# Substitutions in an antibody Fv designed against ThiS

The target was thiamine biosynthesis protein ThiS from Pseudomonadota.

Target sequence: MPRIAFTTHLEALGPVDPTPYAARTVDELLKAVAADYPRITAYVLDDQRRVRKHIAIFVDDVMQPRETALATLLDDDSEVYVMQALSGG

Starting Fv, numbered sequentially along each chain: VH: EVQLVESGGGLVKPGGSLRLSCAASGFTLGEYDMHWVRQTPEKRLEWVATILAFEDTTYFPDSVKGRFTISRDNAKNSLYLQMNSLRAEDTAVYYCARGFSYDRSRGKYDLDVWGQGTTVTVSS VL: DIVMTQTPLSLSVTPGQPASISCKSSQRVQDKNGNNHLNWYLQKPGQSPQLLIYYASNRYSGVPDRFSGSGSGTDFTLKISRVEAEDVGVYYCMQDLTAEYTFGGGTKVEIK

Computed backbone of the complex, before any changes:
């Protein structure tokens, strides 16, 4: 199963330790996480279900374009990271 | 100094409309989730609207959905609540309140700054 | 909706004595990271609510250390080790695990 972790800045939204979920796309992964973390969709996605401008999603250390991020395919070794795209402070 | 100041409350008949305003100072309003929370005459606190930071994504409880609209004007650093089709049970003191920020240096606080409130009375 | 139930409805406390307020949620408000999405607010007479405690046990900036929060999952407690005159008001718990925020009914604290 792919694993997902959020930066500690976003611990209100999702797991901060790498956590496995059954998913074949980033979209399916976020839906699975939402069962455990109900606010994730509101903070990660806009009304058009695109990644919000202030959020970056990485798959195997490659940042995903916000327009196509949800369609990104995942395999059993995929490591997904979610963090803020904005500078702190 | 961080401050929120509400205005626009008053007396209105059932079925009427009001627009509440909330002026923010000491922080950039658009970088925080912002909320409206009302306090009923019985002193119960009820959440009534949310607008998310940076974008215009909004949330409402079923009790006001379709009747209330929340918006902001980042140039004026101000938040608004448009209330339509008002009912007697909407009578309350309305507060704007500051929610989460994506900036960790601002903390993980929810509803950490409140205005003084503005009173809305819906009565025949 | 997650229902938040506070007890007692009111307290009369002798100055300098402790106070304890219970808040119970109808569902767990703890996430899988172990964070309890439970906040405590005080509304002093004639004032708006102010944040006291976040994540069940963390004091907000400037909150005196006589205030402490505890509990996890569904059962939470706010304690005031020695009640002072400035602590009078109505205390509310609130959950923000979900985007549909819900508050407890409030506990009024008075000085005897």
């Amino acid at each position: 199963m792919p694993r997902i972790a959020f930066t500690t800045h976003l611990e209100a939204l999702g797991p901060v330790d790498p956590t496995p979920y059954a998913a074949r796309t980033v979209d399916e992964l976020l839906k699975a996480v939402a069962a455990d973390y109900p606010r994730i969709t509101a903070y990660v996605l806009d009304d058009q279900r695109r990644v919000r401008k202030h959020i970056a999603i990485f798959v195997d250390d490659v940042m995903q374009p916000r327009e196509t991020a949800l369609a990104t395919l995942l395999d059993d070794d995929s490591e997904v990271y979610v963090m803020q795209a904005l500078s702190g402070g | 100094e961080v401050q929120l100041v509400e205005s626009g409350g008053g007396l209105v008949k059932p079925g009427g409309s009001l627009r509440l305003s909330c002026a923010a100072s000491g922080f950039t309003l658009g970088e925080y989730d912002m909320h409206w929370v009302r306090q009923t005459p019985e002193k119960r606190l009820e959440w009534v609207a949310t607008i998310l930071a940076f974008e215009d994504t909004t949330y409402f409880p079923d009790s006001v959905k379709g009747r209330f609209t929340i918006s902001r004007d980042n140039a004026k650093n101000s938040l608004y609540l448009q209330m339509n089709s008002l009912r007697a049970e909407d009578t309350a003191v309305y507060y704007c309140a500051r929610g989460f920020s994506y900036d960790r240096s601002r903390g993980k606080y929810d509803l950490d700054v409140w205005g003084q409130g503005t009173t809305v009375t819906v009565s025949s | 909706d997650i229902v938040m139930t506070q007890t007692p409805l009111s307290l009369s406390v002798t100055p300098g004595q402790p106070a304890s307020i219970s808040c119970k949620s109808s569902q767990r408000v703890q996430d899988k990271n172990g964070n309890n999405h439970l906040n405590w607010y005080l509304q002093k007479p004639g004032q708006s609510p102010q944040l006291l405690i976040y994540y069940a046990s963390n004091r907000y900036s400037g909150v005196p250390d006589r205030f402490s929060g505890s509990g996890s999952g569904t059962d939470f407690t706010l304690k005031i080790s020695r009640v002072e005159a400035e602590d009078v008001g109505v205390y509310y718990c609130m959950q923000d695990l979900t985007a549909e925020y819900t508050f407890g009914g409030g506990t009024k604290v008075e000085i005897k």

All structures and binding effects described here were computed, and none was measured.

## Light-chain Y55H

The light-chain Y55H swap in CDR-L2 left predicted binding essentially unchanged. Neither the starting design nor the mutant could be placed reliably on the target, so no contacts could be assigned to either ring. The starting design remained the current lead.

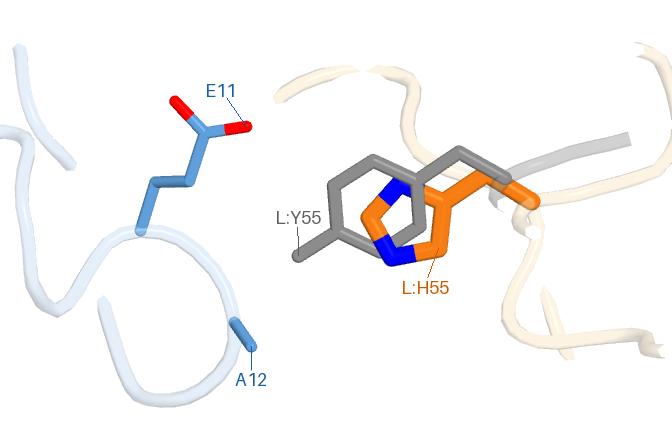
Light-chain Y55H is shown with target E11 and A12, with the old side chain in gray, the new one in orange and target residues in blue. Each close-up shows one of several predicted models, with close polar atoms joined by dashes; the text follows the consensus of the predictions, so the two can differ.

## Light-chain N33R

Predicted affinity decreased with light-chain N33R. The swap replaced a short, neutral amide in CDR-L1 with a long, positively charged side chain. The binding geometry stayed uncertain, leaving the cause unresolved, and asparagine was retained.

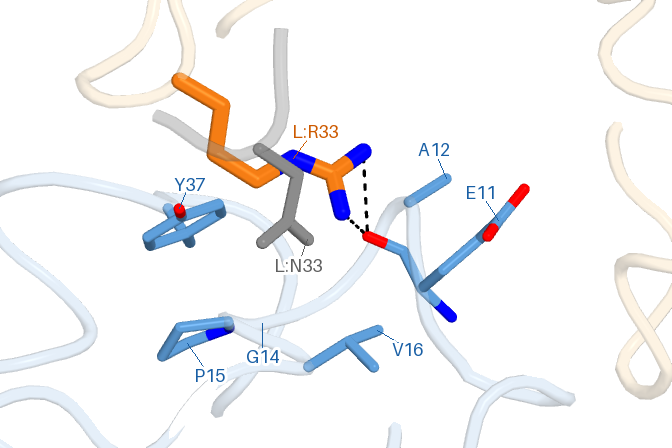
Light-chain N33R is shown with target E11, A12, G14, P15, V16 and Y37.

## Light-chain K32D

The light-chain K32D mutant was less likely to bind, by the model, and was set aside. It reversed a charge in CDR-L1 and shortened the side chain, but without a dependable complex neither change could be tied to a target residue.

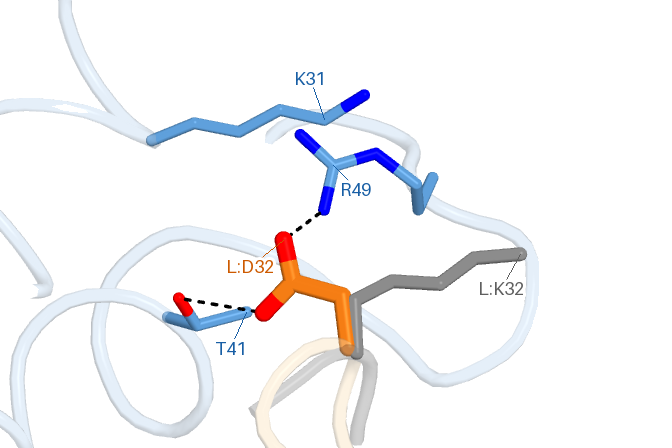
Light-chain K32D is shown with target K31, T41 and R49, with the earlier binder superimposed on the mutant's pose.

## Light-chain N33H

Light-chain N33H was predicted to diminish binding and was not kept. Histidine, like asparagine, can donate and accept hydrogen bonds, but its ring is bulkier. Together with the arginine result, this suggested a preference for the small amide, although the placement was too uncertain to show why.

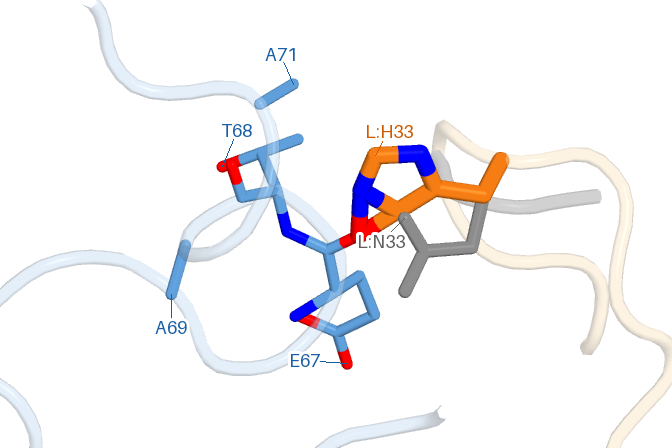
Light-chain N33H is shown with target E67, T68, A69 and A71, with the earlier binder superimposed on the mutant's pose.

## Heavy-chain E55S

Predicted binding was weaker after the heavy-chain E55S swap in CDR-H2. Serine lacks both the charge and the reach of glutamate. Either might have mattered, but no trustworthy interface was available to inspect, and the current lead kept its glutamate.

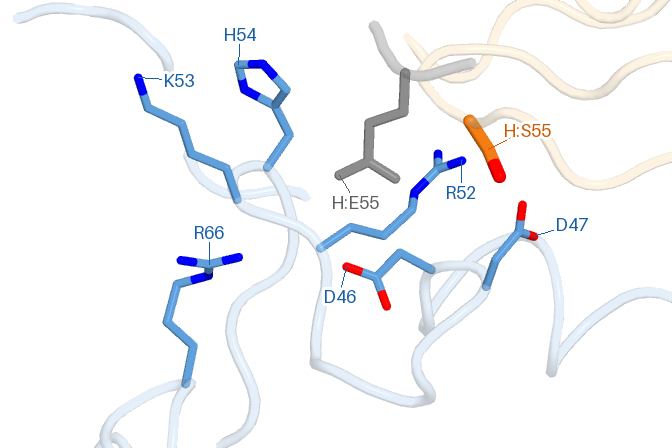
Heavy-chain E55S is shown with target D46, D47, R52, K53, H54 and R66.

## Light-chain H37D

Light-chain H37D was expected to reduce affinity. It put a negative charge in place of a largely neutral ring in CDR-L1. The orientation on the target was again unsettled, so contacts offered no explanation, and the starting design stayed the current lead.

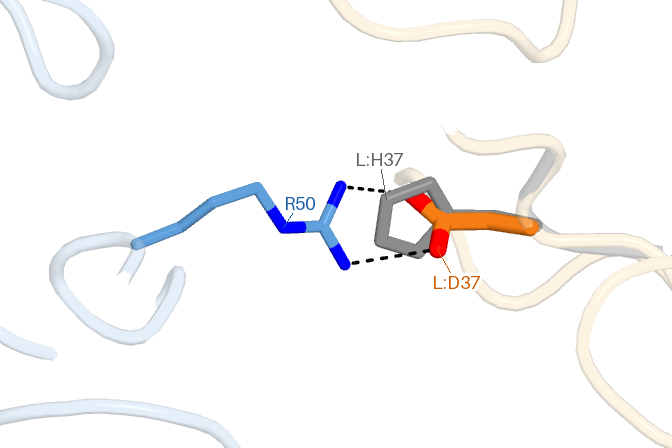
Light-chain H37D is shown with target R50, with the earlier binder superimposed on the mutant's pose.

## Light-chain L97W

Light-chain L97W in CDR-L3 was predicted to boost binding. Unlike its parent, the mutant took up a well-defined position on the target, with the tryptophan resting against target P38. Aromatic faces pair well with proline rings, so the broad indole may have supplied an anchor that leucine could not. This mutant became the current lead.

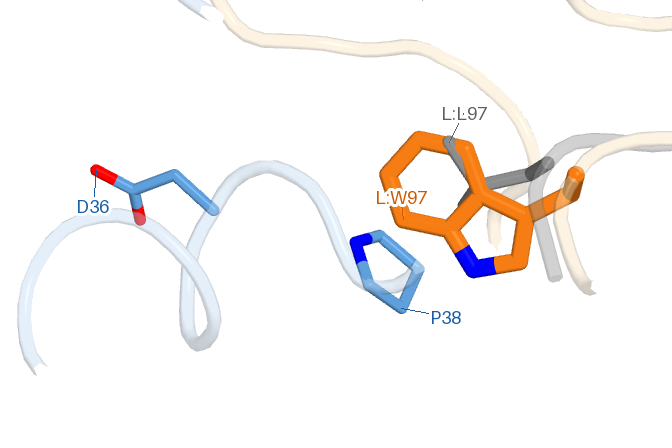
Light-chain L97W is shown with target D36 and P38.

## Light-chain N33L

With light-chain N33L, predicted affinity decreased. In the current lead, the asparagine hydrogen-bonded to the backbone of target E11, G14 and V16, lay against P15 and Y37, and also formed hydrogen bonds with Y37. The leucine mutant no longer had a reliable placement. Leucine is similar in size but nonpolar, so a need for a compact hydrogen-bonding group would account for this result as well as those for arginine and histidine. Asparagine was kept.

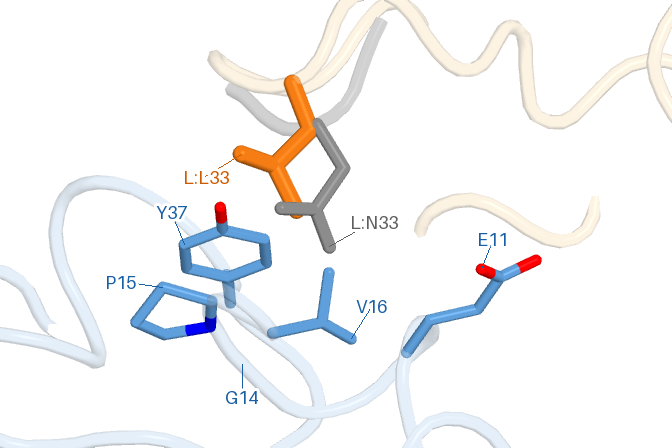
Light-chain N33L is shown with target E11, G14, P15, V16 and Y37, with the mutant superimposed on the earlier design's pose.

## Light-chain A99L

Predicted binding was much stronger with light-chain A99L in CDR-L3. Alanine had only grazed target R39, whereas leucine reached the ring of target Y43. Elsewhere, light-chain D96 gained a salt bridge to target R39, heavy-chain R104 met target H9, and heavy-chain E55 no longer sat near the like charge of target D46. Added hydrophobic contact with Y43 plausibly drove the gain, perhaps helped by these shifts. The swap was carried forward alongside light-chain L97W.

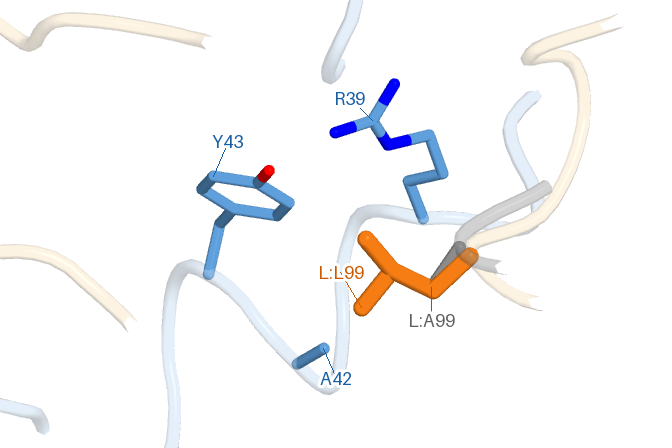
Light-chain A99L is shown with target R39, A42 and Y43.

## Heavy-chain D33L

The heavy-chain D33L mutant was far less likely to bind, by the model. The CDR-H1 aspartate had both touched target Y43 and hydrogen-bonded to it, and leucine preserved only the packing. Light-chain Y101 also lost a hydrogen bond to target R39, while heavy-chain E55 approached the acidic target D46. The target tyrosine appeared to need a polar partner on this side, and the swap was rejected.

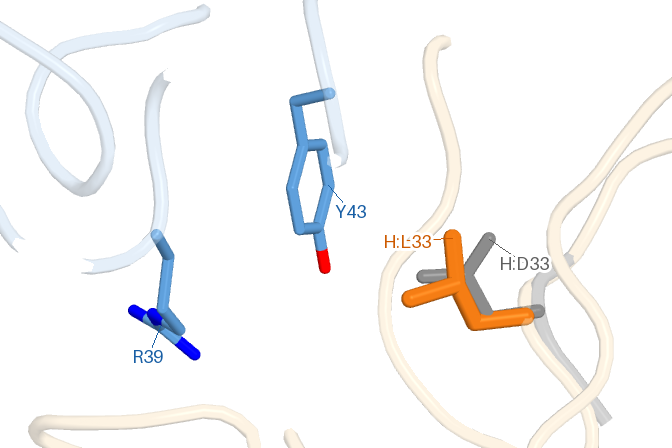
Heavy-chain D33L is shown with target R39 and Y43.

## Light-chain D96Y

Light-chain D96Y in CDR-L3 was expected to enhance affinity. Tyrosine kept the backbone hydrogen bond to target R39 but gave up the salt bridge, and heavy-chain Y102 gained contact with target I55. Meanwhile, heavy-chain L52 and Y59 parted from target R52 and A42, respectively, and heavy-chain E55 lost its hydrogen bond to the target K53 backbone and drew near the like charge of D46. These mixed changes did not readily explain the improvement. The mutant became the current lead.

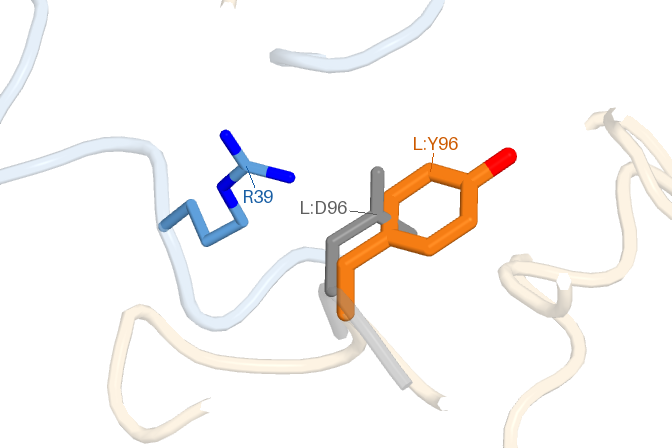
Light-chain D96Y is shown with target R39.

## Heavy-chain Y102H

Heavy-chain Y102H was predicted to diminish binding. The CDR-H3 tyrosine had nestled among target Y43, H54, I55 and Q84, hydrogen-bonding to H54 and the Y43 backbone. Histidine only touched Y43 and made a backbone hydrogen bond with Q84, and heavy-chain F100 lost contact with target L13. The smaller ring probably could not span the site, and new hydrogen bonds elsewhere, to target K53 and R39, apparently did not compensate. Tyrosine was retained.

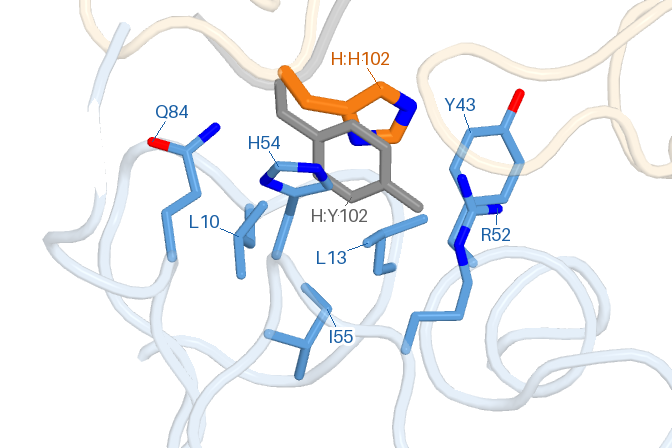
Heavy-chain Y102H is shown with target L10, L13, Y43, R52, H54, I55 and Q84.

## Heavy-chain D103N

Predicted binding was weaker for heavy-chain D103N, which was not kept. Both aspartate and asparagine merely brushed target Q84, so the effect may have been indirect, through the shape of CDR-H3. Consistent with this, heavy-chain F100 shifted from target L13 and Y43 to R39, and heavy-chain Y102 lost its hydrogen bond to the target Y43 backbone.

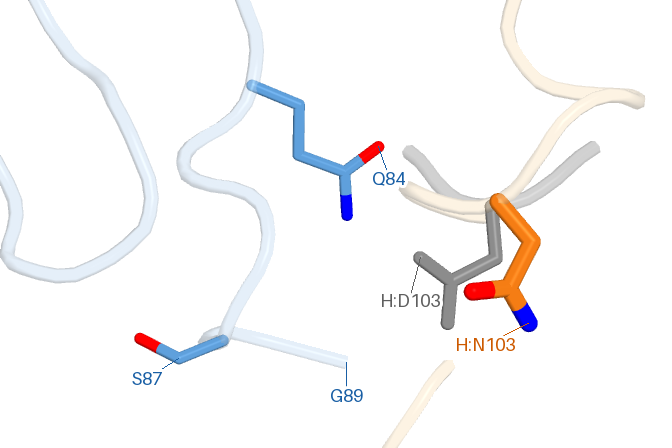
Heavy-chain D103N is shown with target Q84, S87 and G89.

## Heavy-chain K108E

Predicted affinity decreased sharply with heavy-chain K108E in CDR-H3. Lysine had made marginal contact with target E11, and glutamate skimmed the target stretch from T8 to A12. Because charges interact without close packing, the reversal may have turned attraction to E11 into repulsion. Heavy-chain F100 also separated from target L13, and light-chain L99 from target R39. The current lead was unchanged.

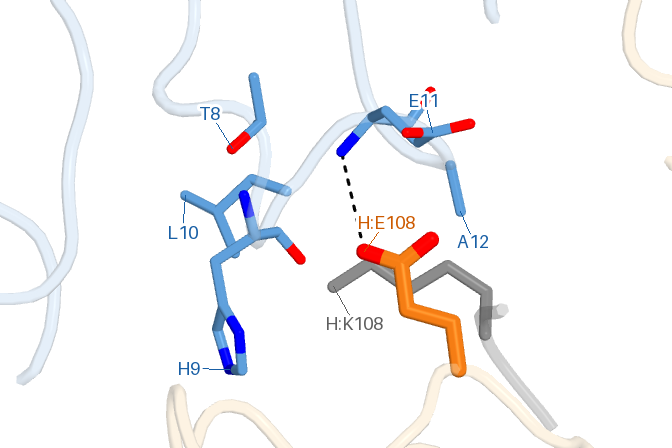
Heavy-chain K108E is shown with target T8, H9, L10, E11 and A12.

## Light-chain L99E

Light-chain L99E was expected to reduce affinity greatly. Leucine had leaned on target R39 and Y43, whereas glutamate lay against A42 and formed no salt bridge with R39. Heavy-chain L52 and Y59 regained their contacts with target R52 and A42, but heavy-chain F100 lost target L13. Since alanine and glutamate both fared far worse than leucine, the position seemed to require a nonpolar side chain long enough to reach Y43. Leucine stayed.

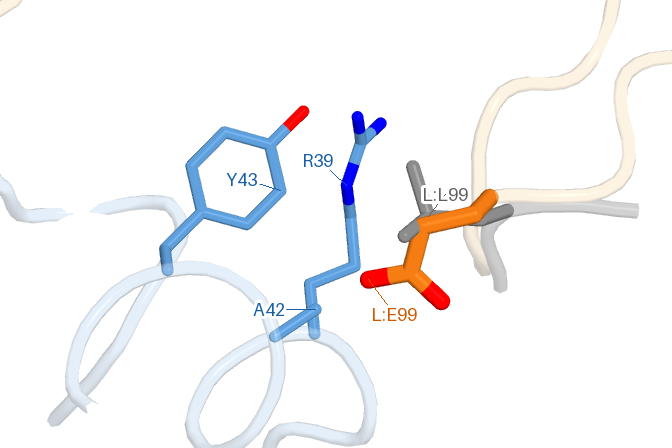
Light-chain L99E is shown with target R39, A42 and Y43.

## Light-chain Y101K

By the model, the light-chain Y101K mutant was much less likely to bind. The CDR-L3 tyrosine had only slight contact with target R39 in the current lead, but lysine placed a positive charge beside that arginine. Repulsion probably outweighed a new hydrogen bond from light-chain H37 to target R39 and a new contact between light-chain L99 and target A42. The swap was not adopted.

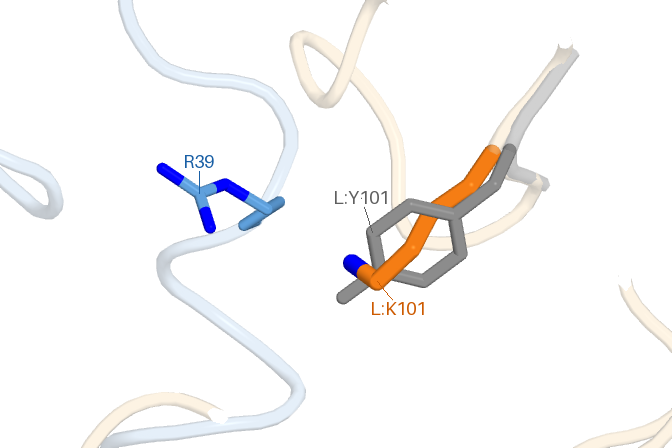
Light-chain Y101K is shown with target R39.

## The design combining light-chain D96Y, L97W and A99L

The best design of the series carried light-chain D96Y, L97W and A99L, all in CDR-L3. Its predicted binding was far stronger than that of the starting Fv, and its interface was modelled with confidence.

Final Fv: VH: EVQLVESGGGLVKPGGSLRLSCAASGFTLGEYDMHWVRQTPEKRLEWVATILAFEDTTYFPDSVKGRFTISRDNAKNSLYLQMNSLRAEDTAVYYCARGFSYDRSRGKYDLDVWGQGTTVTVSS VL: DIVMTQTPLSLSVTPGQPASISCKSSQRVQDKNGNNHLNWYLQKPGQSPQLLIYYASNRYSGVPDRFSGSGSGTDFTLKISRVEAEDVGVYYCMQYWTLEYTFGGGTKVEIK

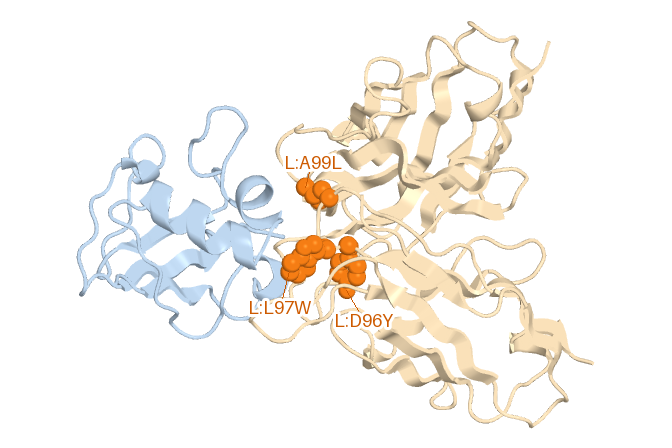
The final complex is shown with the target in pale blue, the binder in pale orange and the side chains that differ from the start as orange spheres.

## What the predictions favored against ThiS

The predictions favored large nonpolar or aromatic side chains against target P38, R39 and Y43, with light-chain W97 on the proline and light-chain L99 across the arginine and tyrosine. Tyrosine was also preferred to aspartate at light-chain position 96, even at the cost of a salt bridge.

Around this patch, they favored specific polar partners: a small amide at light-chain N33 for the target backbone at E11, G14 and V16, a hydrogen-bond acceptor at heavy-chain D33 for target Y43, and a long, hydroxyl-bearing ring at heavy-chain Y102 between target Y43 and H54. In the final model, heavy-chain E55 and D110 formed salt bridges with target R52 and R39, respectively, although D110 was never varied.

The changes to avoid, by these predictions, were leucine in place of the hydrogen-bonding residue at position 33 of either chain, a small or acidic residue at light-chain position 99, a positive charge beside target R39 and a negative charge near target E11. Heavy-chain D103 and K108 and light-chain Y101 were all preferred to their tested replacements, so sparse contact with the target did not mean that a position was free to change.